A tyrosine sits in a loop of this bacterial protein-tyrosine-phosphatase, flanked by an arginine and a methionine. It belongs to a site rich in positively charged side chains, the target here for a 119-residue nanobody. All the structures and binding changes that follow are computed predictions, not measurements.

The target sequence: MNILFVCSRNKRRSLTAETIYKNSASYTVRSAGTEPSARIKVTARLIDWAEVVFVMEKKHKQRMFENFQNELSNKEIVVLDIPDDFRYMDEELIEILQTSVDSYFRN

The starting nanobody: QLQLQESGPGLVKPSETLSLTCTVSGGSVLVKYAIDGWIRQPPGKGLEWIGHINYLGDTFYEPSLENRVTISVDTSKNQFSLKLSSVTAADTAVYYCARDGLDTGLEHRGQGTLVTVSS

The two are predicted to dock like this:
């Protein structure tokens, strides 16, 4: 299962998500950001690679559709509603991410 | 003061492996809540992120490069390294090692080293 995690700058929320699933047997994960200043910017190639896209907030979904409407037309996009209140590898953030992703896949 | 310094050959032949080392002084490699990694700037183009290693030792690579890139750490020498295999002229760039503090907003970057891929 190819999963793309998306937030604004790819430094905290989405990078934490990629880190905690790095060695997963069930998921192959990548992360990116919607802002021009992001560490790794969202691209058409990343979207095509992803089977599921998890975005942290509704604004990330909106920004992605502004730039990648065609690539997203048949993609599963899930809004996690995780605010930008957590540092990289924050324990509460990890727990929220694990609960949300596992609940989505029912495993 | 934290300083990062690149070292390695400035000329690499096509199909060979580009190999660079970053020496960290004034701090340690694998600092919690930070990442150490490599960026490059091809002539006339913007900066592009190659990859990084985090404090847990996990490596993360730019998807278009991931089949050719290895980043590693030598904690005994306080260094981290880049290997980029099967190089072509498109890999000619100024290469920088960097630390991103993620939470602090601070980025530390070396002075950069030009690597030319040429016969």
């Amino acid at each position: 299962m190819n999963i793309l995690f998306v937030c604004s700058r790819n430094k905290r929320r989405s990078l934490t998500a990629e880190t905690i699933y790095k060695n997963s047997a069930s998921y192959t994960v990548r992360s990116a950001g919607t802002e021009p200043s992001a560490r790794i910017k969202v691209t058409a190639r990343l979207i095509d690679w992803a089977e599921v896209v998890f975005v942290m907030e509704k604004k990330h979904k909106q920004r992605m559709f502004e730039n990648f409407q065609n690539e997203l037309s048949n993609k599963e996009i899930v809004v996690l509603d995780i605010p930008d209140d957590f540092r990289y590898m924050d324990e509460e953030l990890i727990e929220i991410l694990q609960t949300s992703v596992d609940s989505y896949f029912r495993n | 003061q934290l300083q990062l310094q690149e070292s390695g050959p400035g000329l690499v032949k096509p199909s060979e492996t580009l190999s660079l080392t970053c020496t960290v002084s004034g701090g340690s490699v694998l600092v919690k809540y930070a990442i150490d990694g490599w960026i490059r700037q091809p002539p006339g183009k913007g900066l592009e992120w190659i990859g990084h290693i985090n404090y847990l030792g996990d490596t993360f690579y730019e998807p278009s490069l991931e089949n050719r890139v290895t980043i590693s750490v030598d904690t005994s020498k306080n260094q981290f390294s880049l290997k980029l295999s099967s190089v072509t002229a498109a890999d000619t760039a100024v290469y920088y090692c960097a630390r991103d503090g993620l939470d602090t907003g601070l980025e530390h970057r070396g002075q950069g080293t030009l690597v030319t891929v040429s016969s």

Numbering is sequential along each chain and follows no antibody scheme. At the start, the nanobody's CDR2 and CDR3 loops both meet that tyrosine, Tyr88. CDR2 also lies against the target's Glu18, Thr19 and Lys22, while CDR3 reaches its Lys11, Arg12 and Leu15. Each round makes substitutions in the parent, the best nanobody so far, and is judged against it.

What happens with Ile35→Leu, Asp58→Tyr and Gly105→Asp together? The predicted effect is strongly positive, and this variant becomes the parent. In CDR1, Leu35 rests against the target's Leu15, where isoleucine only grazed Arg39. In CDR2, Tyr58 keeps the contact with target Lys22 and adds Thr19. In CDR3, Asp105 forms salt bridges to the target's Arg9 and Lys11, where glycine had no steady partner. That charge pairing looks favorable, but this round cannot divide the credit.

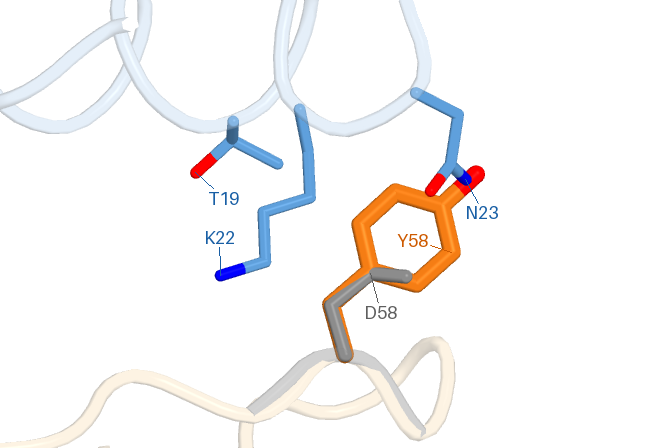
Asp58→Tyr, with the old side chain in gray, the new one in orange and the target's Thr19, Lys22 and Asn23 in blue. The close-ups each come from a single predicted structure, whose polar contacts are dashed; the text follows the consensus of the predictions, so the two can differ.

How does the new parent respond to Tyr33→Phe, Phe60→Tyr and Asp100→Arg? With a large negative predicted effect. No reliable pose emerges, so the new contacts are unknown. The parent's Asp100 pairs with target Lys11, and an arginine there could repel that lysine, though either aromatic substitution may contribute.

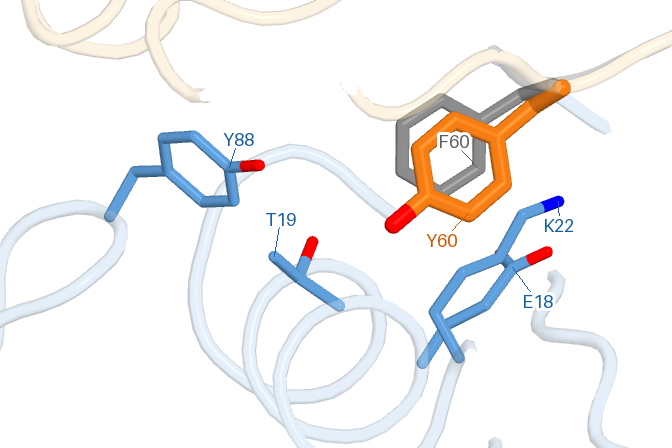
Phe60→Tyr, laid onto the parent's pose, near the target's Glu18, Thr19 and Lys22.

What about Tyr33→Leu, Asn54→Leu and Asp105→Glu? The predicted effect is strongly negative, and the complex cannot be modelled with confidence. Leucine lacks both the ring that Tyr33 lays against target Arg87 and the amide with which Asn54 hydrogen-bonds to target Tyr88. Glutamate keeps the charge at 105 but holds it farther out. Any of these could matter.

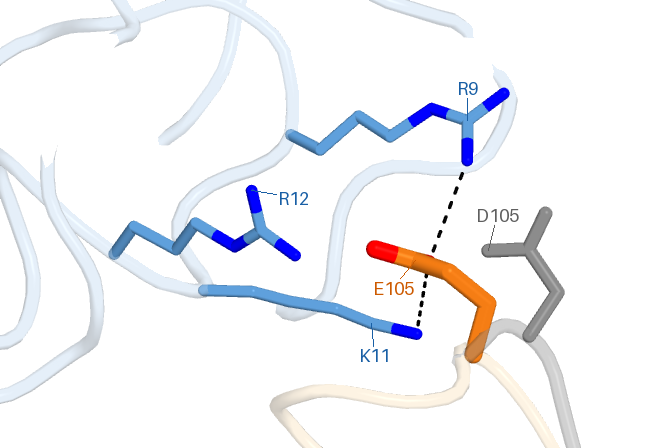
Asp105→Glu beside the target's Arg9, Lys11 and Arg12.

Where do Leu35→Glu and Thr104→Ser lead? To a strongly negative predicted effect, with no dependable placement of the nanobody. The parent's Leu35 touches target Leu15, while Thr104 only brushes target Lys11. A charge against a hydrophobic side chain is a plausible cost, although the glutamate is not tested alone.

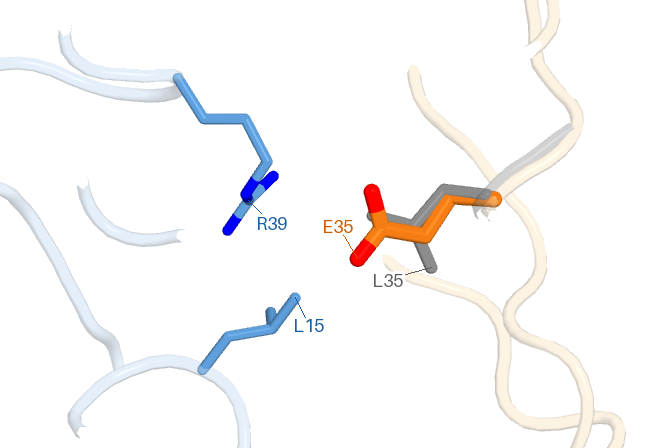
Leu35→Glu, laid onto the parent's pose, with the target's Leu15 and Arg39.

What do Thr59→Asn and Phe60→Tyr do in CDR2? Their predicted effect is negative by a wide margin. Position 59 keeps its backbone hydrogen bond to target Lys22. Phe60 lay against the target's Glu18 and Thr19, whereas Tyr60 lies against Glu18 and Lys22 and hydrogen-bonds to Thr19. These modest shifts do not explain so large a loss.

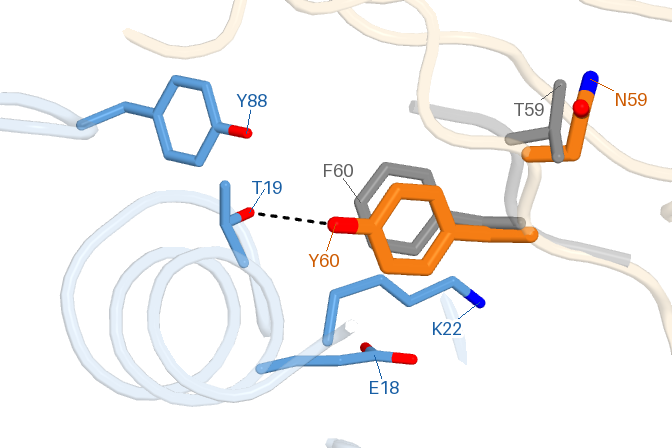
Phe60→Tyr and Thr59→Asn near the target's Glu18, Thr19 and Lys22.

How do Tyr33→Phe, Asn54→Asp and Phe60→Tyr fare? The predicted effect is negative. Phe33 still leans on target Arg87, but Asp54 loses the hydrogen bond to target Tyr88. The binder's rings at 58 and 60 both stop packing against target Thr19, and Tyr58 picks up target Asn23. A looser hold on Tyr88 and Thr19 may be the cost.

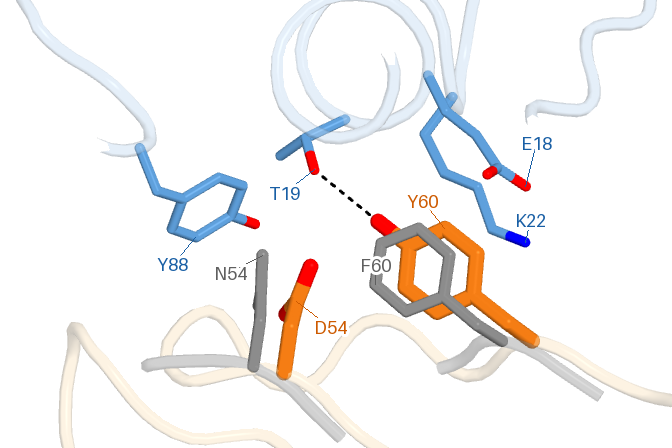
Phe60→Tyr and Asn54→Asp with the target's Glu18, Thr19, Lys22 and Tyr88.

What does Tyr55→Trp do alone? It has a large negative predicted effect. Either ring at this CDR2 position contacts the target's Tyr88 and Met89. Elsewhere, binder Tyr33 gains a hydrogen bond to target Arg87, but Asp103 loses its salt bridge to that arginine, and Leu35 and Tyr58 let go of the target's Leu15 and Lys22. The bulkier ring may shift how the whole nanobody sits.

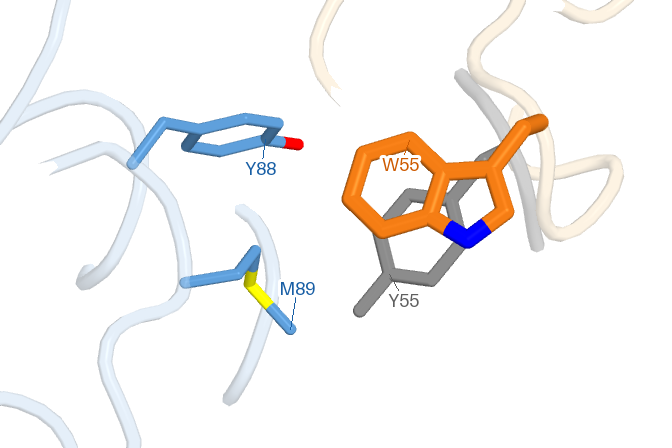
Tyr55→Trp beside the target's Tyr88 and Met89.

And His52→Trp with Thr104→Gln? Here the predicted effect is negative. Tryptophan in CDR2 only skims target Arg39, as histidine does in the parent, and Gln104 gives up a faint contact with target Lys11. Binder Tyr55 also slips off Tyr88, so the added bulk appears to buy nothing.

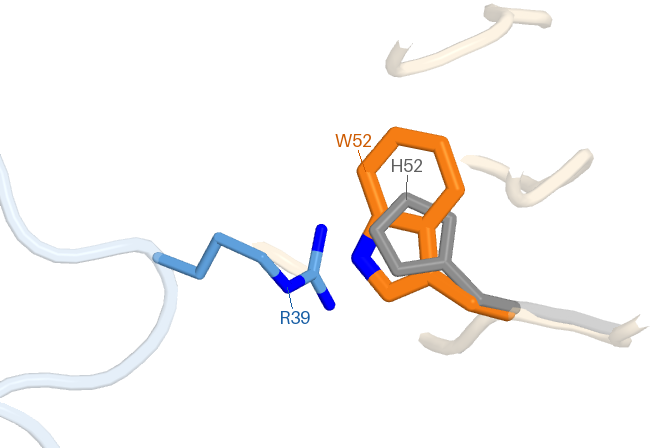
His52→Trp beside the target's Arg39.

What follows from Asn54→Ser, Tyr58→Trp and Thr59→Asp? The predicted effect is strongly negative, and the pose is too uncertain to read. In the parent, these CDR2 residues engage the target's Tyr88, Thr19 and Lys22. Serine may be too short to reach Tyr88, or tryptophan too large for its place, but the three substitutions cannot be separated.

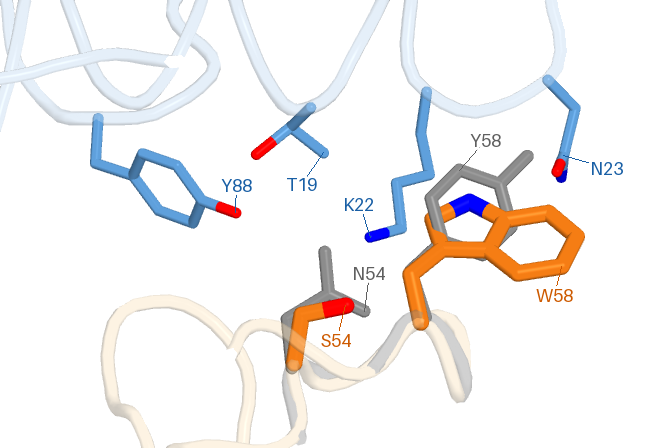
Tyr58→Trp and Asn54→Ser with the target's Thr19, Lys22, Asn23 and Tyr88.

How does pairing Leu56→Val with Asp100→Thr turn out? The predicted effect is roughly neutral, and the parent stays. Val56 loses leucine's light touch on the target's Thr19 and Met89. Thr100 cannot keep the salt bridge to target Lys11, although the backbone of binder Gly101 now hydrogen-bonds to that lysine. Binder Phe60 gains target Lys22, while Glu66 loses its bridge to target Arg30. Gains and losses may cancel.

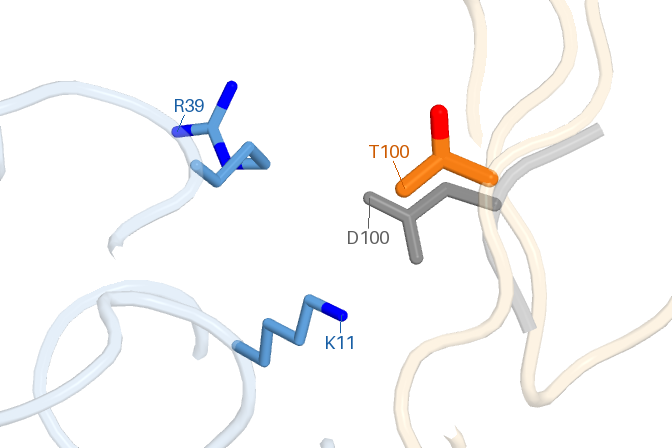
Asp100→Thr near the target's Lys11 and Arg39.

What comes of Phe60→Gly? A strongly negative predicted effect. The ring that covered the target's Glu18 and Thr19 is gone, and glycine makes only glancing contact with Glu18 and Lys22. As the sole substitution, it suggests that packing against this helix is an important part of the interface, though glycine may also loosen CDR2.

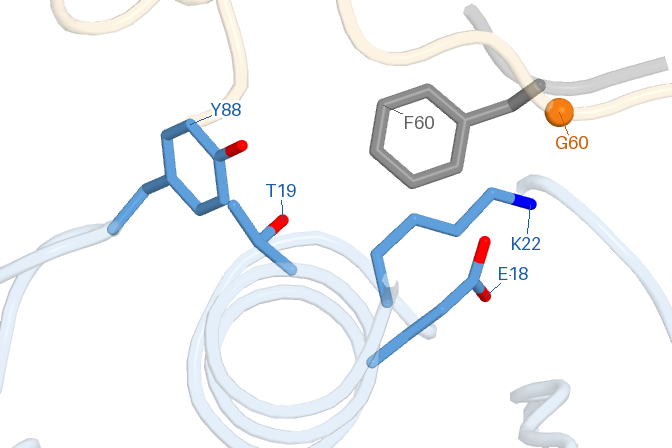
Phe60→Gly with the target's Glu18, Thr19 and Lys22.

What about Lys32→Trp with Tyr58→Phe? The predicted effect comes out negative. Phe58 keeps tyrosine's contacts with the target's Thr19 and Lys22. In CDR1, Lys32 hardly reached the target's Tyr88 and Met89, whereas Trp32 settles on its Arg87. Binder Tyr33 loses that same arginine, so one ring may simply displace another.

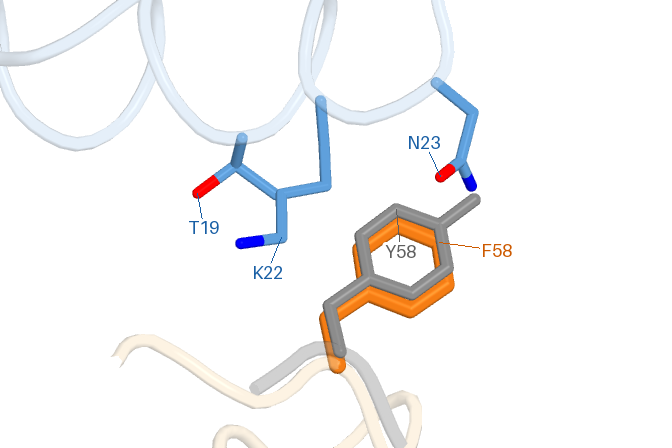
Tyr58→Phe beside the target's Thr19, Lys22 and Asn23.

How does Phe60→Ser compare with the parent? Its predicted effect is negative. Serine replaces the ring's packing with a hydrogen bond to target Glu18, and binder Tyr58 moves from the target's Thr19 to Asn23. New polar contacts may explain why serine costs less than glycine, but they do not appear to replace the ring.

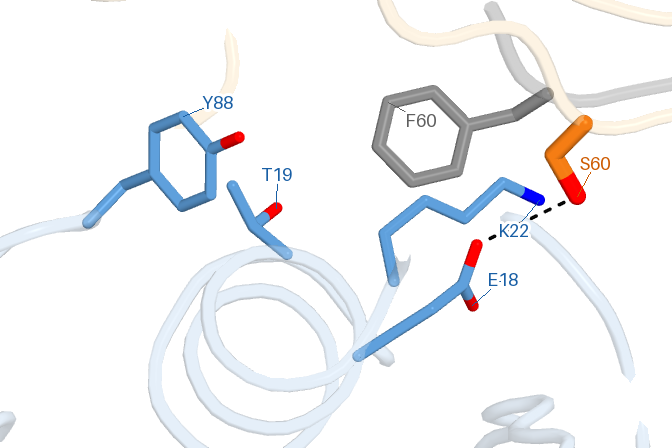
Phe60→Ser with the target's Glu18, Thr19 and Lys22.

What happens when Lys32→Leu joins Asn54→Asp and Phe60→Tyr? The predicted effect is large and negative, with no trustworthy pose to inspect. Lys32 has little contact in the parent, while Asn54 and Phe60 hold the target's Tyr88, Glu18 and Thr19. The same two CDR2 substitutions appeared in an earlier loss, which casts suspicion on them without isolating either.

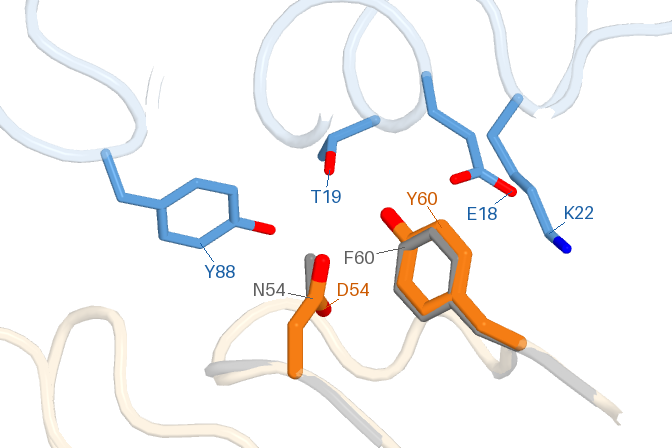
Phe60→Tyr and Asn54→Asp, laid onto the parent's pose, near the target's Glu18, Thr19 and Tyr88.

What does Leu56→Val do by itself? The predicted effect is strongly negative. Only marginal contacts with the target's Thr19 and Met89 disappear, too little to explain the result. The same substitution was neutral alongside Asp100→Thr, so that partner may have compensated for it.

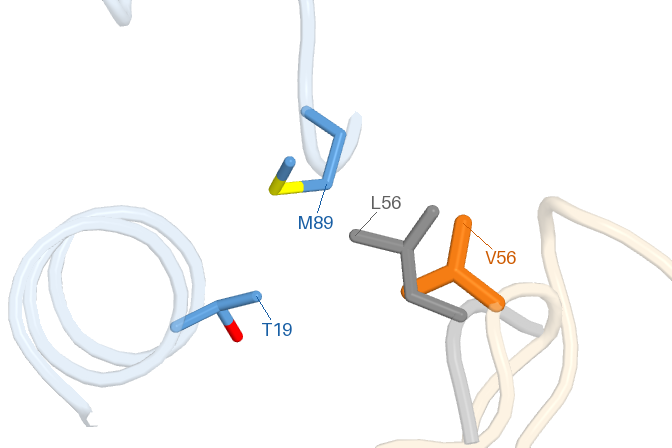
Leu56→Val near the target's Thr19 and Met89.

And Leu102→Met in CDR3? This has a large negative predicted effect. Leucine nestles among the target's Lys11, Leu15 and Tyr88, while methionine keeps only Lys11. The binder's Tyr55 and Pro63 also lose their packing against target Tyr88 and Arg30. Leucine's branched tip seems to fill this space in a way that a flexible, unbranched chain does not.

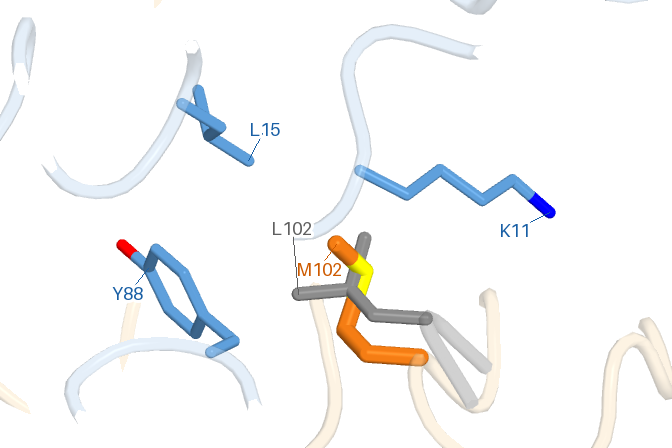
Leu102→Met among the target's Lys11, Leu15 and Tyr88.

Where does Tyr58→Asp, a return to the starting residue, lead? The predicted effect is positive, and the variant becomes the parent. Asp58 gives up target Thr19 but stays against Lys22, which binder Phe60 now reaches too. The backbone of Gly101 gains a hydrogen bond to target Lys11, while Glu66 loses its bridge to target Arg30. A small acid may suit the neighboring lysine better than a ring does, even without a modelled salt bridge. The first round's gain therefore probably came from its other substitutions.

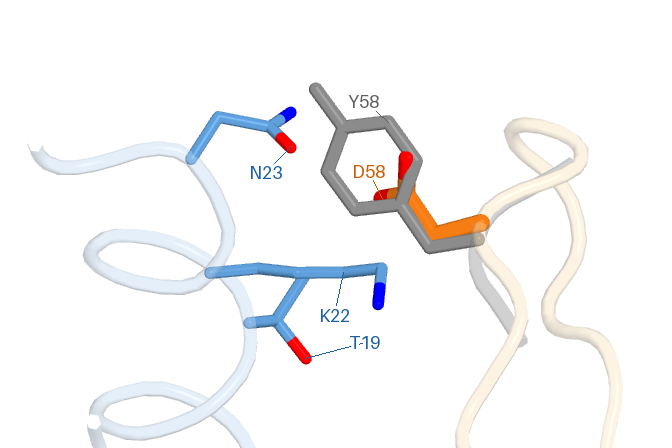
Tyr58→Asp beside the target's Thr19, Lys22 and Asn23.

How does this parent take Leu35→Ile and Gly101→Asn? The predicted effect is positive, and both are carried forward. Leu35 touched the target's Leu15 and Arg39, and isoleucine keeps only Arg39. Asn101 makes the same backbone hydrogen bond to target Lys11 as glycine, while binder Asp100 loses its salt bridge there. The contacts do not account for the gain. Asparagine might stiffen CDR3, but neither substitution is tested alone.

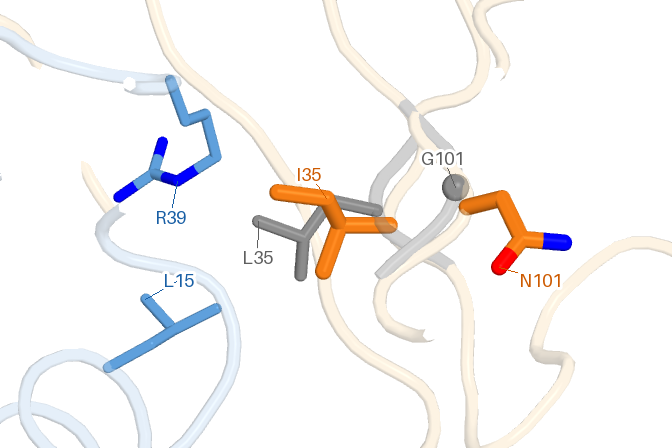
Leu35→Ile and Gly101→Asn with the target's Leu15 and Arg39.

What does Leu102→Val bring? A strongly negative predicted effect. Valine retains the target's Lys11 and Tyr88 and adds a backbone hydrogen bond to Arg12, but no longer reaches Leu15. Binder His52 packs against Leu15 instead and loses its hydrogen bond to target Arg39, while Tyr55 leaves Tyr88. Both valine and methionine lose Leu15, suggesting that position 102 needs leucine's reach as well as its shape.

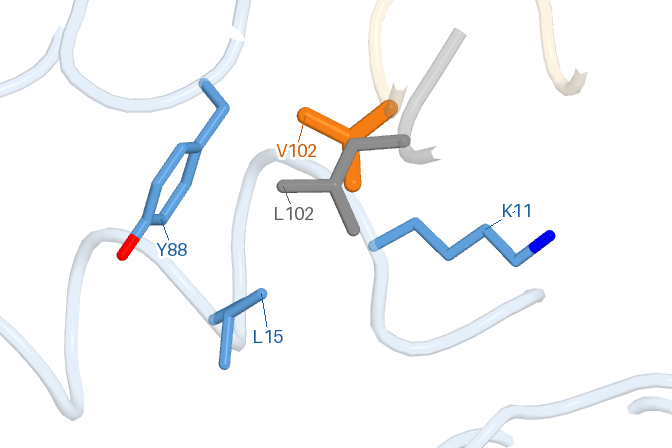
Leu102→Val among the target's Lys11, Leu15 and Tyr88.

The best design overall is the parent produced by Leu35→Ile and Gly101→Asn. With positions 35 and 58 back at their original residues, it differs from the start only by Gly101→Asn and Gly105→Asp. Its predicted binding is far better than the start's, and its interface is modelled with confidence.

Its sequence: QLQLQESGPGLVKPSETLSLTCTVSGGSVLVKYAIDGWIRQPPGKGLEWIGHINYLGDTFYEPSLENRVTISVDTSKNQFSLKLSSVTAADTAVYYCARDNLDTDLEHRGQGTLVTVSS

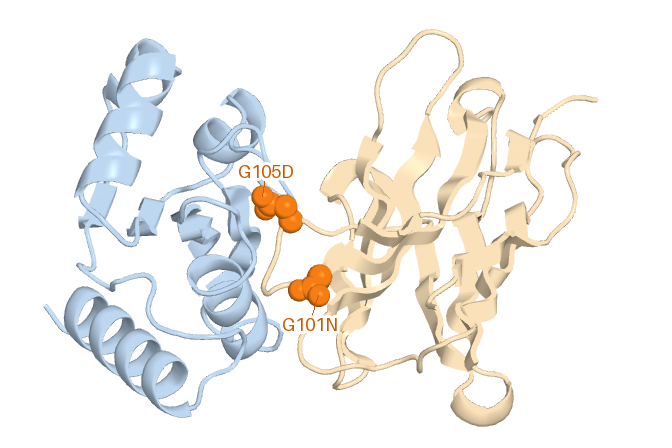
The final complex, with the target in pale blue, the binder in pale orange and the side chains that differ from the start as orange spheres.

So what does this target want from a binder? The predictions favor a CDR3 that answers the site's positive charge. In the best design, Asp105 and Asp103 pair with the target's Arg9 and Arg87, and the backbones of Asn101 and Thr104 hydrogen-bond to its Lys11. Other binder acids follow the pattern, with Asp58 beside target Lys22 and framework Glu66 bridging to target Arg30.

They also favor closely fitted hydrophobic side chains: leucine at 102 among the target's Lys11, Leu15 and Tyr88, phenylalanine at 60 across its Glu18, Thr19 and Lys22, and tyrosine at 55 against its Tyr88 and Met89. Leucine is preferred at 56 for unclear reasons. Asn54, hydrogen-bonded to target Tyr88, looks worth keeping, though it is only ever changed in combination.

The predictions argue against removing the ring at 60, enlarging the one at 55, or replacing Leu102 with methionine or valine. Tyrosine at 60, glutamate at 35 and arginine at 100 appear only in losing combinations, so they are suspect on weaker evidence.